# Side-chain substitutions in a minibinder against ribonuclease P protein

The target was the protein component of ribonuclease P from Psychroflexus, part of the enzyme that matures transfer RNA. Its binding site comprised exposed hydrophobic strands, flanked by helices and loops rich in lysine and arginine.

Target sequence: MSTQGFPKSEHLKSKKAIDELFLKKHSVKGYPIRLMFHQNEEESHKVGFVVPKRLIRLAVSRNKIKRQLREAYRLQKHHIEKLPPQNMMFVLIGKKPLSFQEIEACVLKCLTKLKVKADEKENHIK

The starting design was a 65-residue minibinder with two helices and an acidic tail: DELSEEEELELLRKIYRAFRRYFAIRARRAERRRRGEPDEEEEEEDEEELEALAEYLDFEGFDDD

Predicted complex (target, then binder):
């Protein structure tokens, strides 16, 4: 099994998980990408991607951005493999055109900030 | 070009409303099917609304439905 795969078992789909993400409001930003997150009680991270039609009108453009976000996450998910499993949603929040390299950088920024927030929470518990 | 914090929050609220509507429609379709009472017109109307919501969100997790 590839450690860089993105199997269906890691796909965010649950109504409950999505409700918790939006209600708990934990997020970090690597503009124009926002990563929403909430720790889950399952065995793996769950990740979803939203590219709103309000921001990107053409379906072909939205599909390209989603593929690039998926690929960027898949290649960089090892950065969060030691965290407790998280429900996550990447949301495009700006219209700025991005190369794949820029998307990859934005995803890395989001994942790095997620790690910092998770460490801060552990420290406050102690 | 860059959304303000308030515009970002409004976008997120609209996205969440769309998710909630999507799941509500899914639930009522499932209830009609469980009761054995599907109606072709109601099912077609629901399918059209689900397609519109899915296009607005463009969320990959809907690909199984």
């Amino acid at each position: 099994m590839s450690t860089q795969g993105f199997p269906k078992s890691e796909h965010l789909k649950s109504k409950k998980a999505i409700d918790e993400l939006f209600l708990k409001k934990h997020s970090v930003k690597g503009y124009p990408i926002r990563l929403m997150f909430h720790q889950n009680e399952e065995e793996s991270h769950k990740v979803g991607f939203v590219v709103p039609k309000r921001l990107i009108r053409l379906a072909v453009s939205r599909n390209k951005i989603k593929r690039q976000l998926r690929e960027a996450y898949r290649l960089q998910k090892h950065h969060i493999e030691k965290l407790p499993p998280q429900n996550m949603m990447f949301v495009l929040i700006g219209k700025k055109p991005l190369s794949f390299q820029e998307i990859e950088a934005c995803v890395l920024k989001c994942l790095t900030k997620l790690k910092v927030k998770a460490d801060e929470k552990e420290n406050h518990i102690k | 070009d860059e959304l303000s914090e308030e515009e970002e929050l409004e976008l997120l609220r609209k996205i969440y409303r769309a998710f909630r509507r999507y799941f509500a429609i899914r639930a009522r379709r499932a209830e009609r099917r469980r009761r054995g009472e599907p109606d072709e017109e109601e099912e077609e109307e629901d399918e059209e609304e689900l397609e519109a919501l899915a296009e607005y969100l463009d969320f990959e997790g809907f690909d199984d439905d």

All structures and binding effects described here were computed, and none was measured. Each mutant was built on the running best and compared with it. Substituted positions always belong to the binder, and the residues they contact belong to the target.

## The helices and the start of the tail

The first mutant combined E8->Y, L11->I, E55->Q and E60->Q. The glutamates had formed salt bridges (E8 with target K29 and R34, E55 with K53 and R62, E60 with R70), while L11 lay against P52, L55 and I93. This binder was predicted to underperform the running best. The bridges disappeared, although Y8 still touched R34 and Q60 hydrogen-bonded to R70, and I11 made no lasting contact. Lost charge pairing and poorer packing probably both contributed.

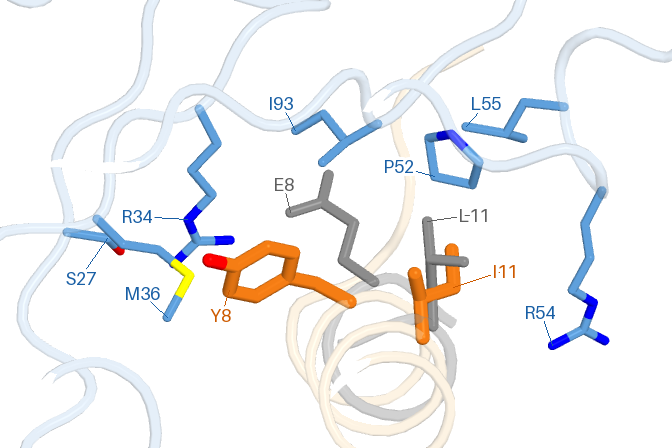
E8->Y and L11->I near target R34, P52, L55 and I93, with old side chains gray, new ones orange and target residues blue. Throughout, dashed lines are the polar contacts of just the one model drawn; the text goes by what most predictions agree on, which may be fewer bonds.

The next substitutions were Y16->R, D58->G and G61->Q. Y16 had touched target D19, F22 and L23, D58 had paired with R62 and K66, and G61 had grazed L12 and K13. The predicted effect was favorable for binding, and this became the running best. R16 retained only F22, but G58 formed a backbone hydrogen bond with V51, and Q61 lay against H11, L12 and G48 while bonding to the F49 backbone. Closer seating of the tail may have outweighed the lost bridges.

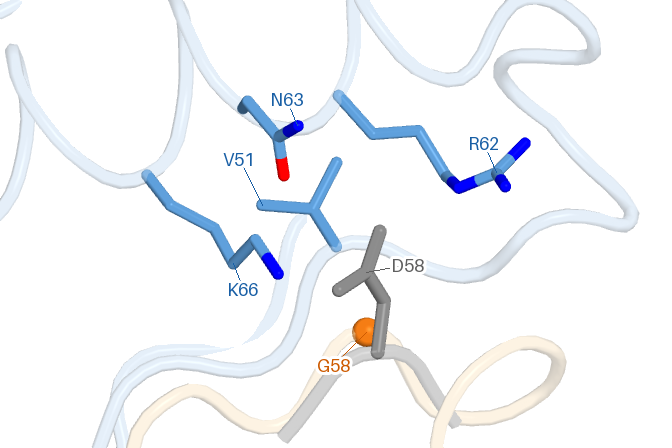
D58->G beside target V51, R62 and K66.

E10->D and E55->D shortened two acids, the first without a stable partner and the second paired with target K53 and R62. Together they were expected to leave affinity about intact, and were not kept. D10 gained a bridge to target R54 and D55 retained both partners, suggesting that either acid could serve at position 55.

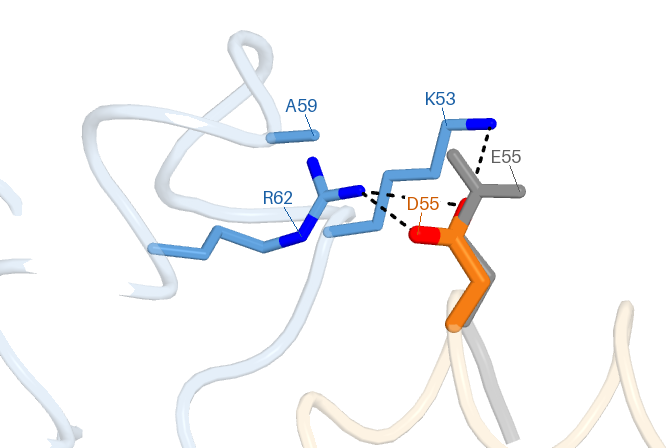
E55->D beside target K53 and R62.

## The central sheet and its charged rim

L12->M, I25->V, E43->D and F59->Y came together. Binder L12 had touched target R34, and F59 had covered target L12, I18, G48 and V50; the other positions had no regular partners. This binder was predicted to outperform the running best and replaced it. M12 extended to M36 and V91, while Y59 added F49, M89 and a hydrogen bond to the target L12 backbone. Methionine's reach and tyrosine's hydroxyl were both plausible causes.

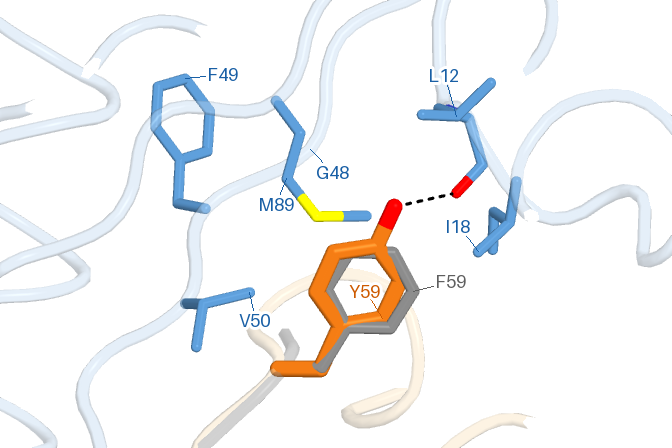
F59->Y among target L12, I18, F49, V50 and M89.

Another mutant carried E8->D, I15->V, R16->Y and Y59->L. E8 had bridged to target K29 and R34, I15 and R16 had touched F22, and Y59 had occupied the site around V50. The computed effect was strongly unfavorable for binding. D8 kept its bridges and positions 15 and 16 still reached F22, but L59 merely brushed K66, and binder E60 and Q61 lost contacts. Removing the ring probably unseated the tail.

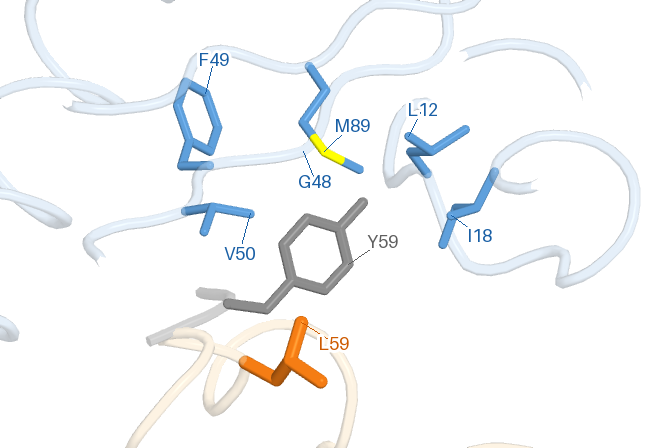
Y59->L near target L12, F49, V50 and M89.

E10->D was then paired with A54->R, at binder positions that both lacked stable contacts. The pair was expected to raise affinity and was carried forward. D10 bridged to target R54, whereas the binder's new R54 found no partner. Binder E60 gained a bridge to K66 and Q61 reached F6, although G58 lost its bond to V51. Since the D10 bridge had also appeared in a neutral mutant, the contacts did not fully explain the gain.

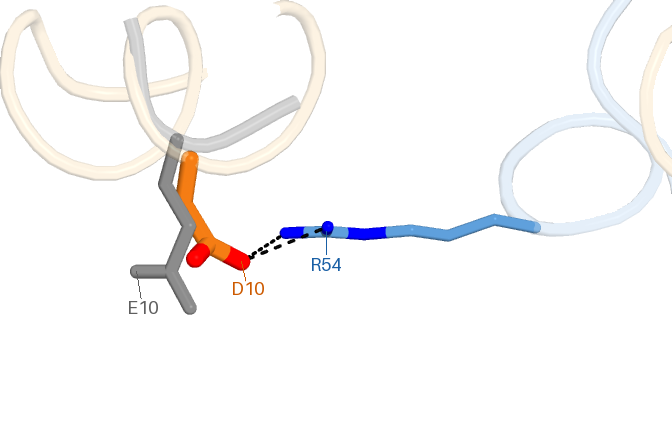
E10->D beside target R54.

E8->S and E55->A removed the acids that paired with target K29 and R34 and with K53 and R62, respectively. This binder was predicted to fall far short of the running best. S8 hydrogen-bonded to R34 and A55 made a backbone-mediated bond to R62, but the bridges were gone, as was that from binder E60 to R70. Neutral hydrogen bonds were apparently poor replacements on so basic a surface.

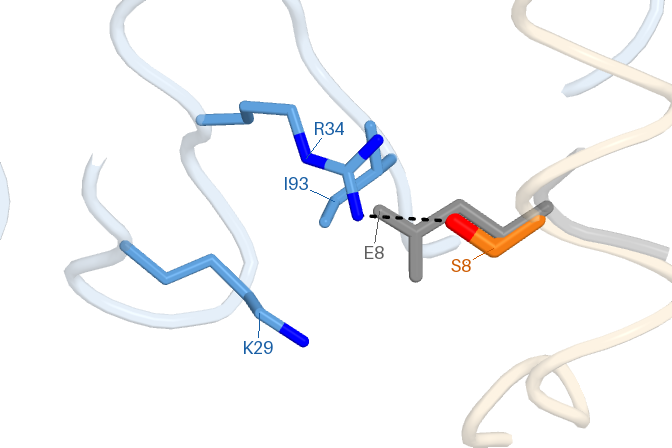
E8->S near target K29, R34 and I93.

## The tail and the hydrophobic face

S4->G, R35->A, E55->D and Q61->F were combined. S4 and R35 had no consistent partners, E55 paired with target K53 and R62, and Q61 touched F6, H11 and G48 while bonding to the F49 backbone. The predicted effect was unfavorable for binding. D55 preserved its bridges, but F61 made no stable contact. Position 61 was the likeliest cause, since a phenyl ring cannot reproduce an amide's hydrogen bond.

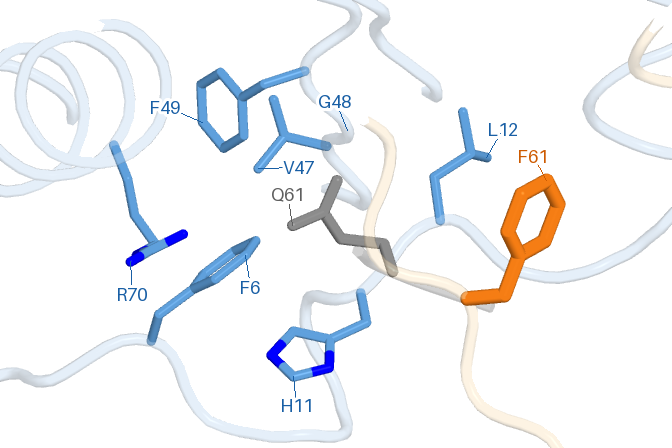
Q61->F near target F6, H11, G48 and F49.

M12->I, I15->R and F23->M altered the first helix. M12 had touched target R34, M36 and V91, I15 had touched F22 and V50, and F23 had rested on S14, K15 and I18. The set was expected to lower affinity sharply. No reliable bound arrangement emerged, so new contacts could not be assigned. Placing arginine in a hydrophobic patch on a positively charged target was one plausible cause.

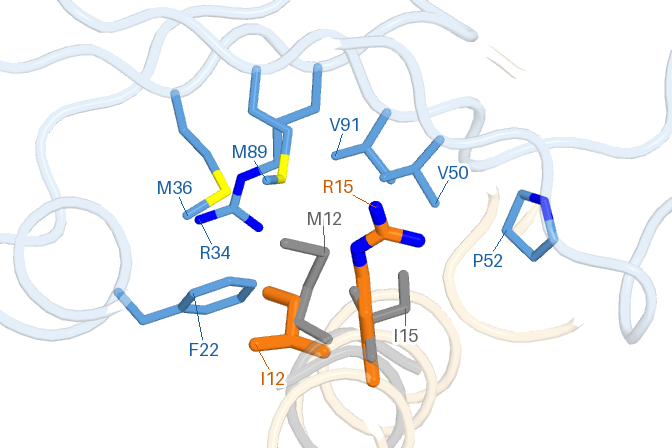
M12->I and I15->R laid onto the earlier design's pose, near target F22, M36, V50 and V91.

I15->E, F23->W and F62->L followed. I15 had lain against target F22 and V50, F23 against S14, K15 and I18, and F62 only lightly against K13. This binder was predicted to perform far below the running best. E15 touched F22 and P52 but not V50, W23 lost S14, and L62 had no regular partner. Binder L57 also lost its backbone bond to V51. The cost of burying a carboxylate may have dominated.

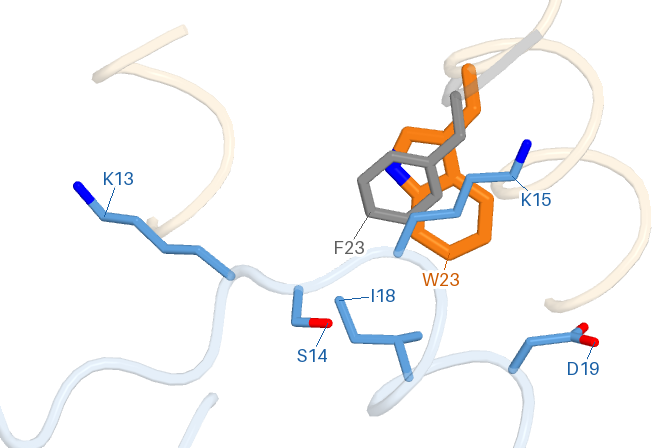
F23->W beside target S14, K15 and I18.

## The basic rim and adjoining loops

A further mutant carried E7->P, E8->F, L11->I and E55->K. E7 had grazed target R54, E8 and E55 had held their salt bridges, and L11 had touched P52, R54, L55 and I93. The modelled effect was strongly unfavorable for binding. P7 made no stable contact, F8 kept only I93 and I11 only L55, while K55 scarcely reached K53 and R62. Lost bridges, charge repulsion and proline's disturbance of the helix could each have contributed.

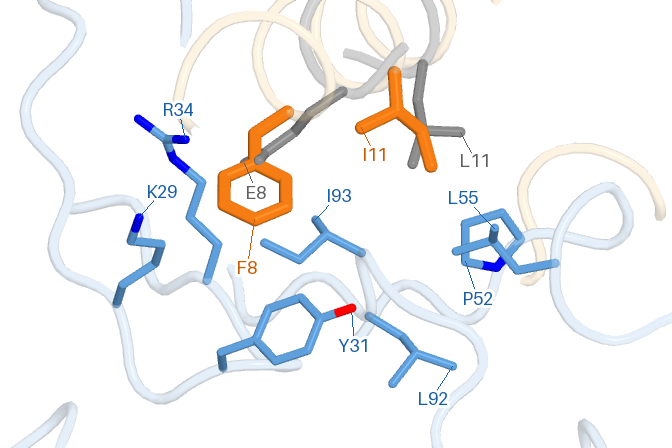
L11->I and E8->F near target K29, R34, P52, L55 and I93.

K14->R, F23->N, E60->D and Q61->L were made together. K14 had sat near the like-charged target R54, F23 had covered S14, K15 and I18, E60 had bridged to K66 and R70, and Q61 had bonded to the F49 backbone. They were expected to lower affinity greatly. R14 remained beside R54, while N23 kept only K15, D60 only K66 and L61 only H11. Diminished contact at several positions probably added up.

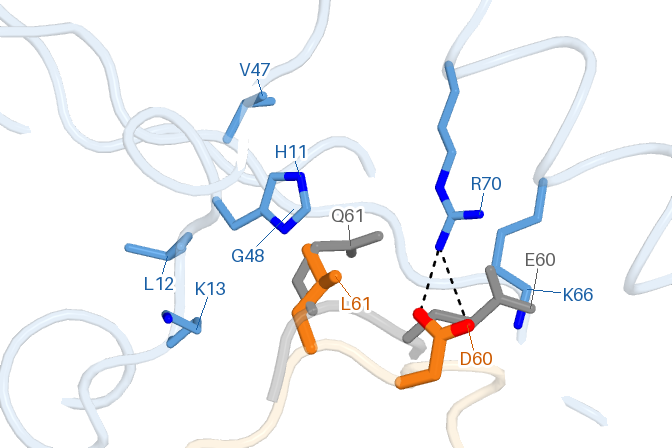
Q61->L and E60->D near target H11, G48, K66 and R70.

## The strands beneath the helix and tail

The next set was E2->A, M12->L, Y59->W and Q61->H. E2 had touched target Y31, M12 had reached R34, M36 and V91, and Y59 and Q61 had bonded to the backbones of L12 and F49, respectively. This binder was predicted to underperform the running best. A2 only skimmed Y31, binder L12 kept just R34, W59 touched I18 and V50, and H61 had no stable partner. New backbone bonds from binder G58 and E60 apparently did not compensate for the lost side-chain interactions.

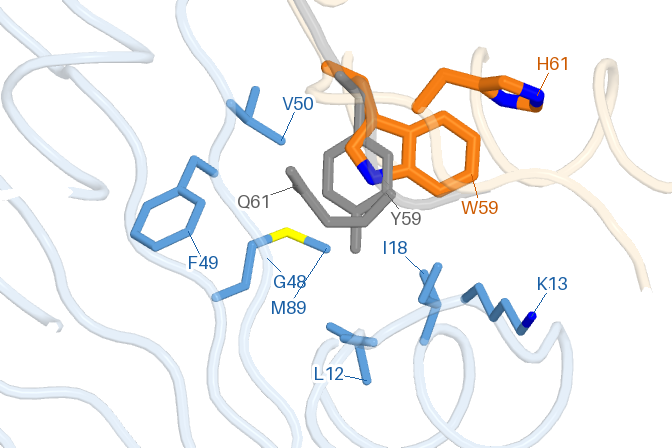
Y59->W and Q61->H near target L12, I18, F49 and V50.

Q61->H recurred with D10->Y and F19->A. Q61 had lain beside target F6, H11, G48 and F49, D10 had paired with R54, and F19 had contacted I18, F22, V50 and M89. The predicted effect was strongly unfavorable for binding. Y10 hardly reached R54, and neither A19 nor H61 held a contact. Removing the F19 ring probably left a cavity in the hydrophobic center.

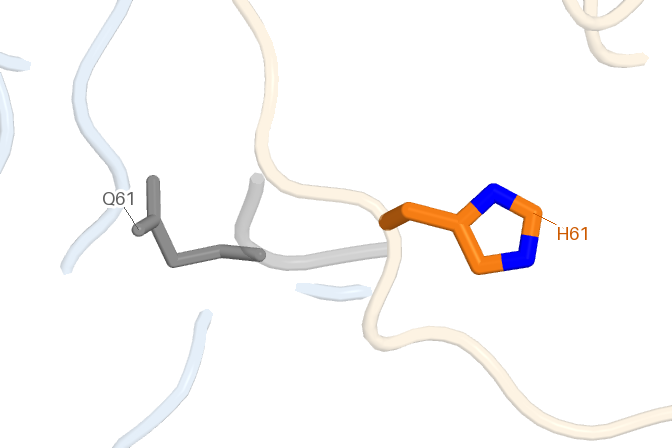
Q61->H with the old binder laid onto the new pose, where no target residue lies close enough to be drawn.

E2->M, I15->Y, F19->L and G58->Y were also combined. E2 had touched target Y31, I15 and F19 had shared F22 and V50, and G58 had skirted F49, V50, V51 and K66. These substitutions were expected to lower affinity substantially. The complex could not be modelled with confidence, so any explanation remained tentative. The tyrosines may have crowded the interface while leucine underfilled the space left by F19.

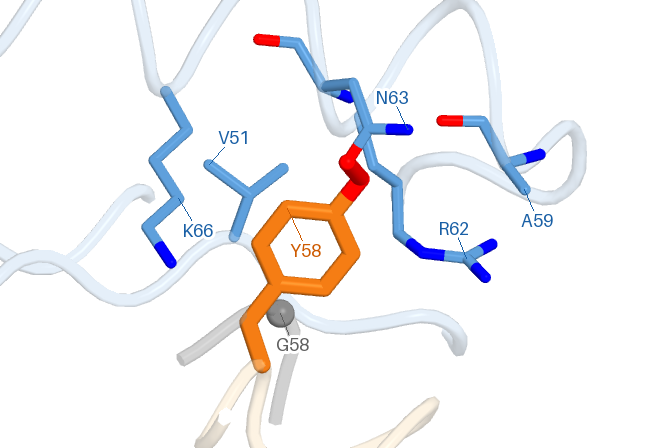
G58->Y near target V51, R62 and K66.

## Contacts near the binder's ends

E7->W, L11->D and Q61->A replaced a glutamate that grazed target R54, a leucine against P52, R54, L55 and I93, and the glutamine bonded to F49. This binder was predicted to lag far behind the running best. W7 found no partner, A61 touched only K13, and binder E2 and L3 lost their contacts. D11 bridged to R54, but this seemingly could not offset the lost packing and tail hydrogen bond.

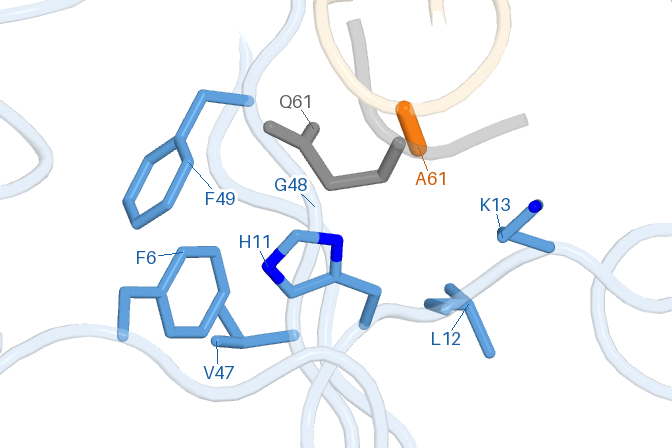
Q61->A near target F6, H11, K13 and F49.

Q61->A also appeared with L3->D, E55->D and L57->M. Q61 had bonded to target F49, L3 had touched L55 and I93, E55 had paired with K53 and R62, and L57 had made a backbone bond to V51. The computed effect was strongly unfavorable for binding. D55 and M57 preserved their interactions, whereas D3 lost its contacts and A61 only brushed H11, L12 and K13. Loosening at both ends of the binder was the likely cause.

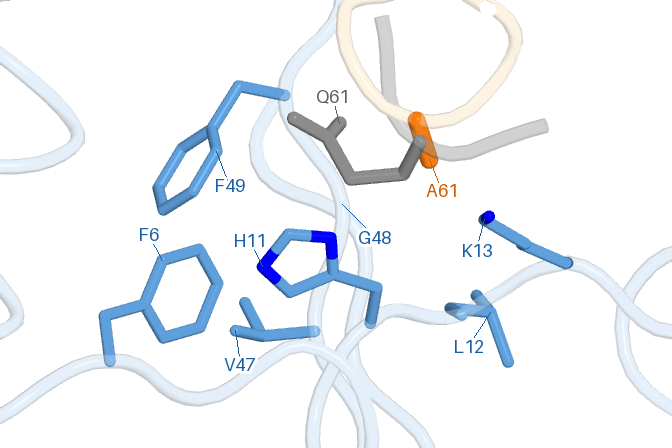
Q61->A beside target H11, L12, K13 and F49.

## What the target favors

The best design carried E10->D, L12->M, Y16->R, I25->V, E43->D, A54->R, D58->G, F59->Y and G61->Q. It was predicted to bind far better than the starting design, with a confidently modelled interface.

Final sequence: DELSEEEELDLMRKIRRAFRRYFAVRARRAERRRRGEPDEEEDEEDEEELEALREYLGYEQFDDD

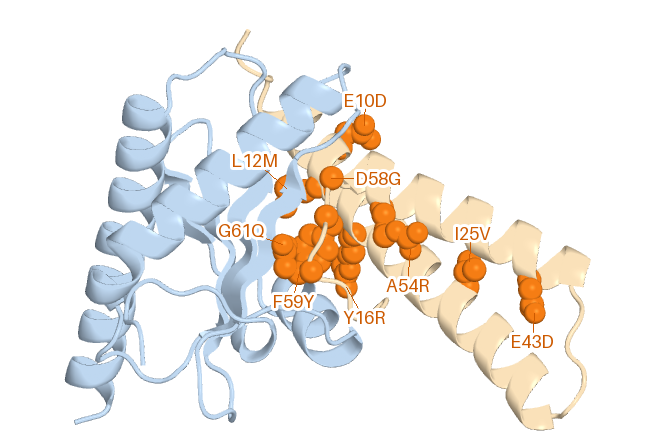
The final complex, with the target pale blue, the binder pale orange and side chains that differ from the start as orange spheres.

Because substitutions always came in groups, individual preferences remained inferences. The predictions favored a hydrophobic binder face, with L3 and L11 against target L55 and I93, M12 reaching M36 and V91, I15 and F19 covering F22 and V50, and F23 beside I18. In the tail, they favored a small residue at 58, followed by tyrosine at 59 and glutamine at 61, both able to hydrogen-bond to the target backbone.

Around this center, the predictions favored binder acids facing target bases: position 8 toward K29 and R34, position 55 toward K53 and R62, E60 toward K66 and R70, and possibly D10 toward R54. They argued against neutralizing the acids at 8, 55 and 60, placing charges at 3, 11 or 15, removing the rings at 19, 23 or 59, and replacing Q61.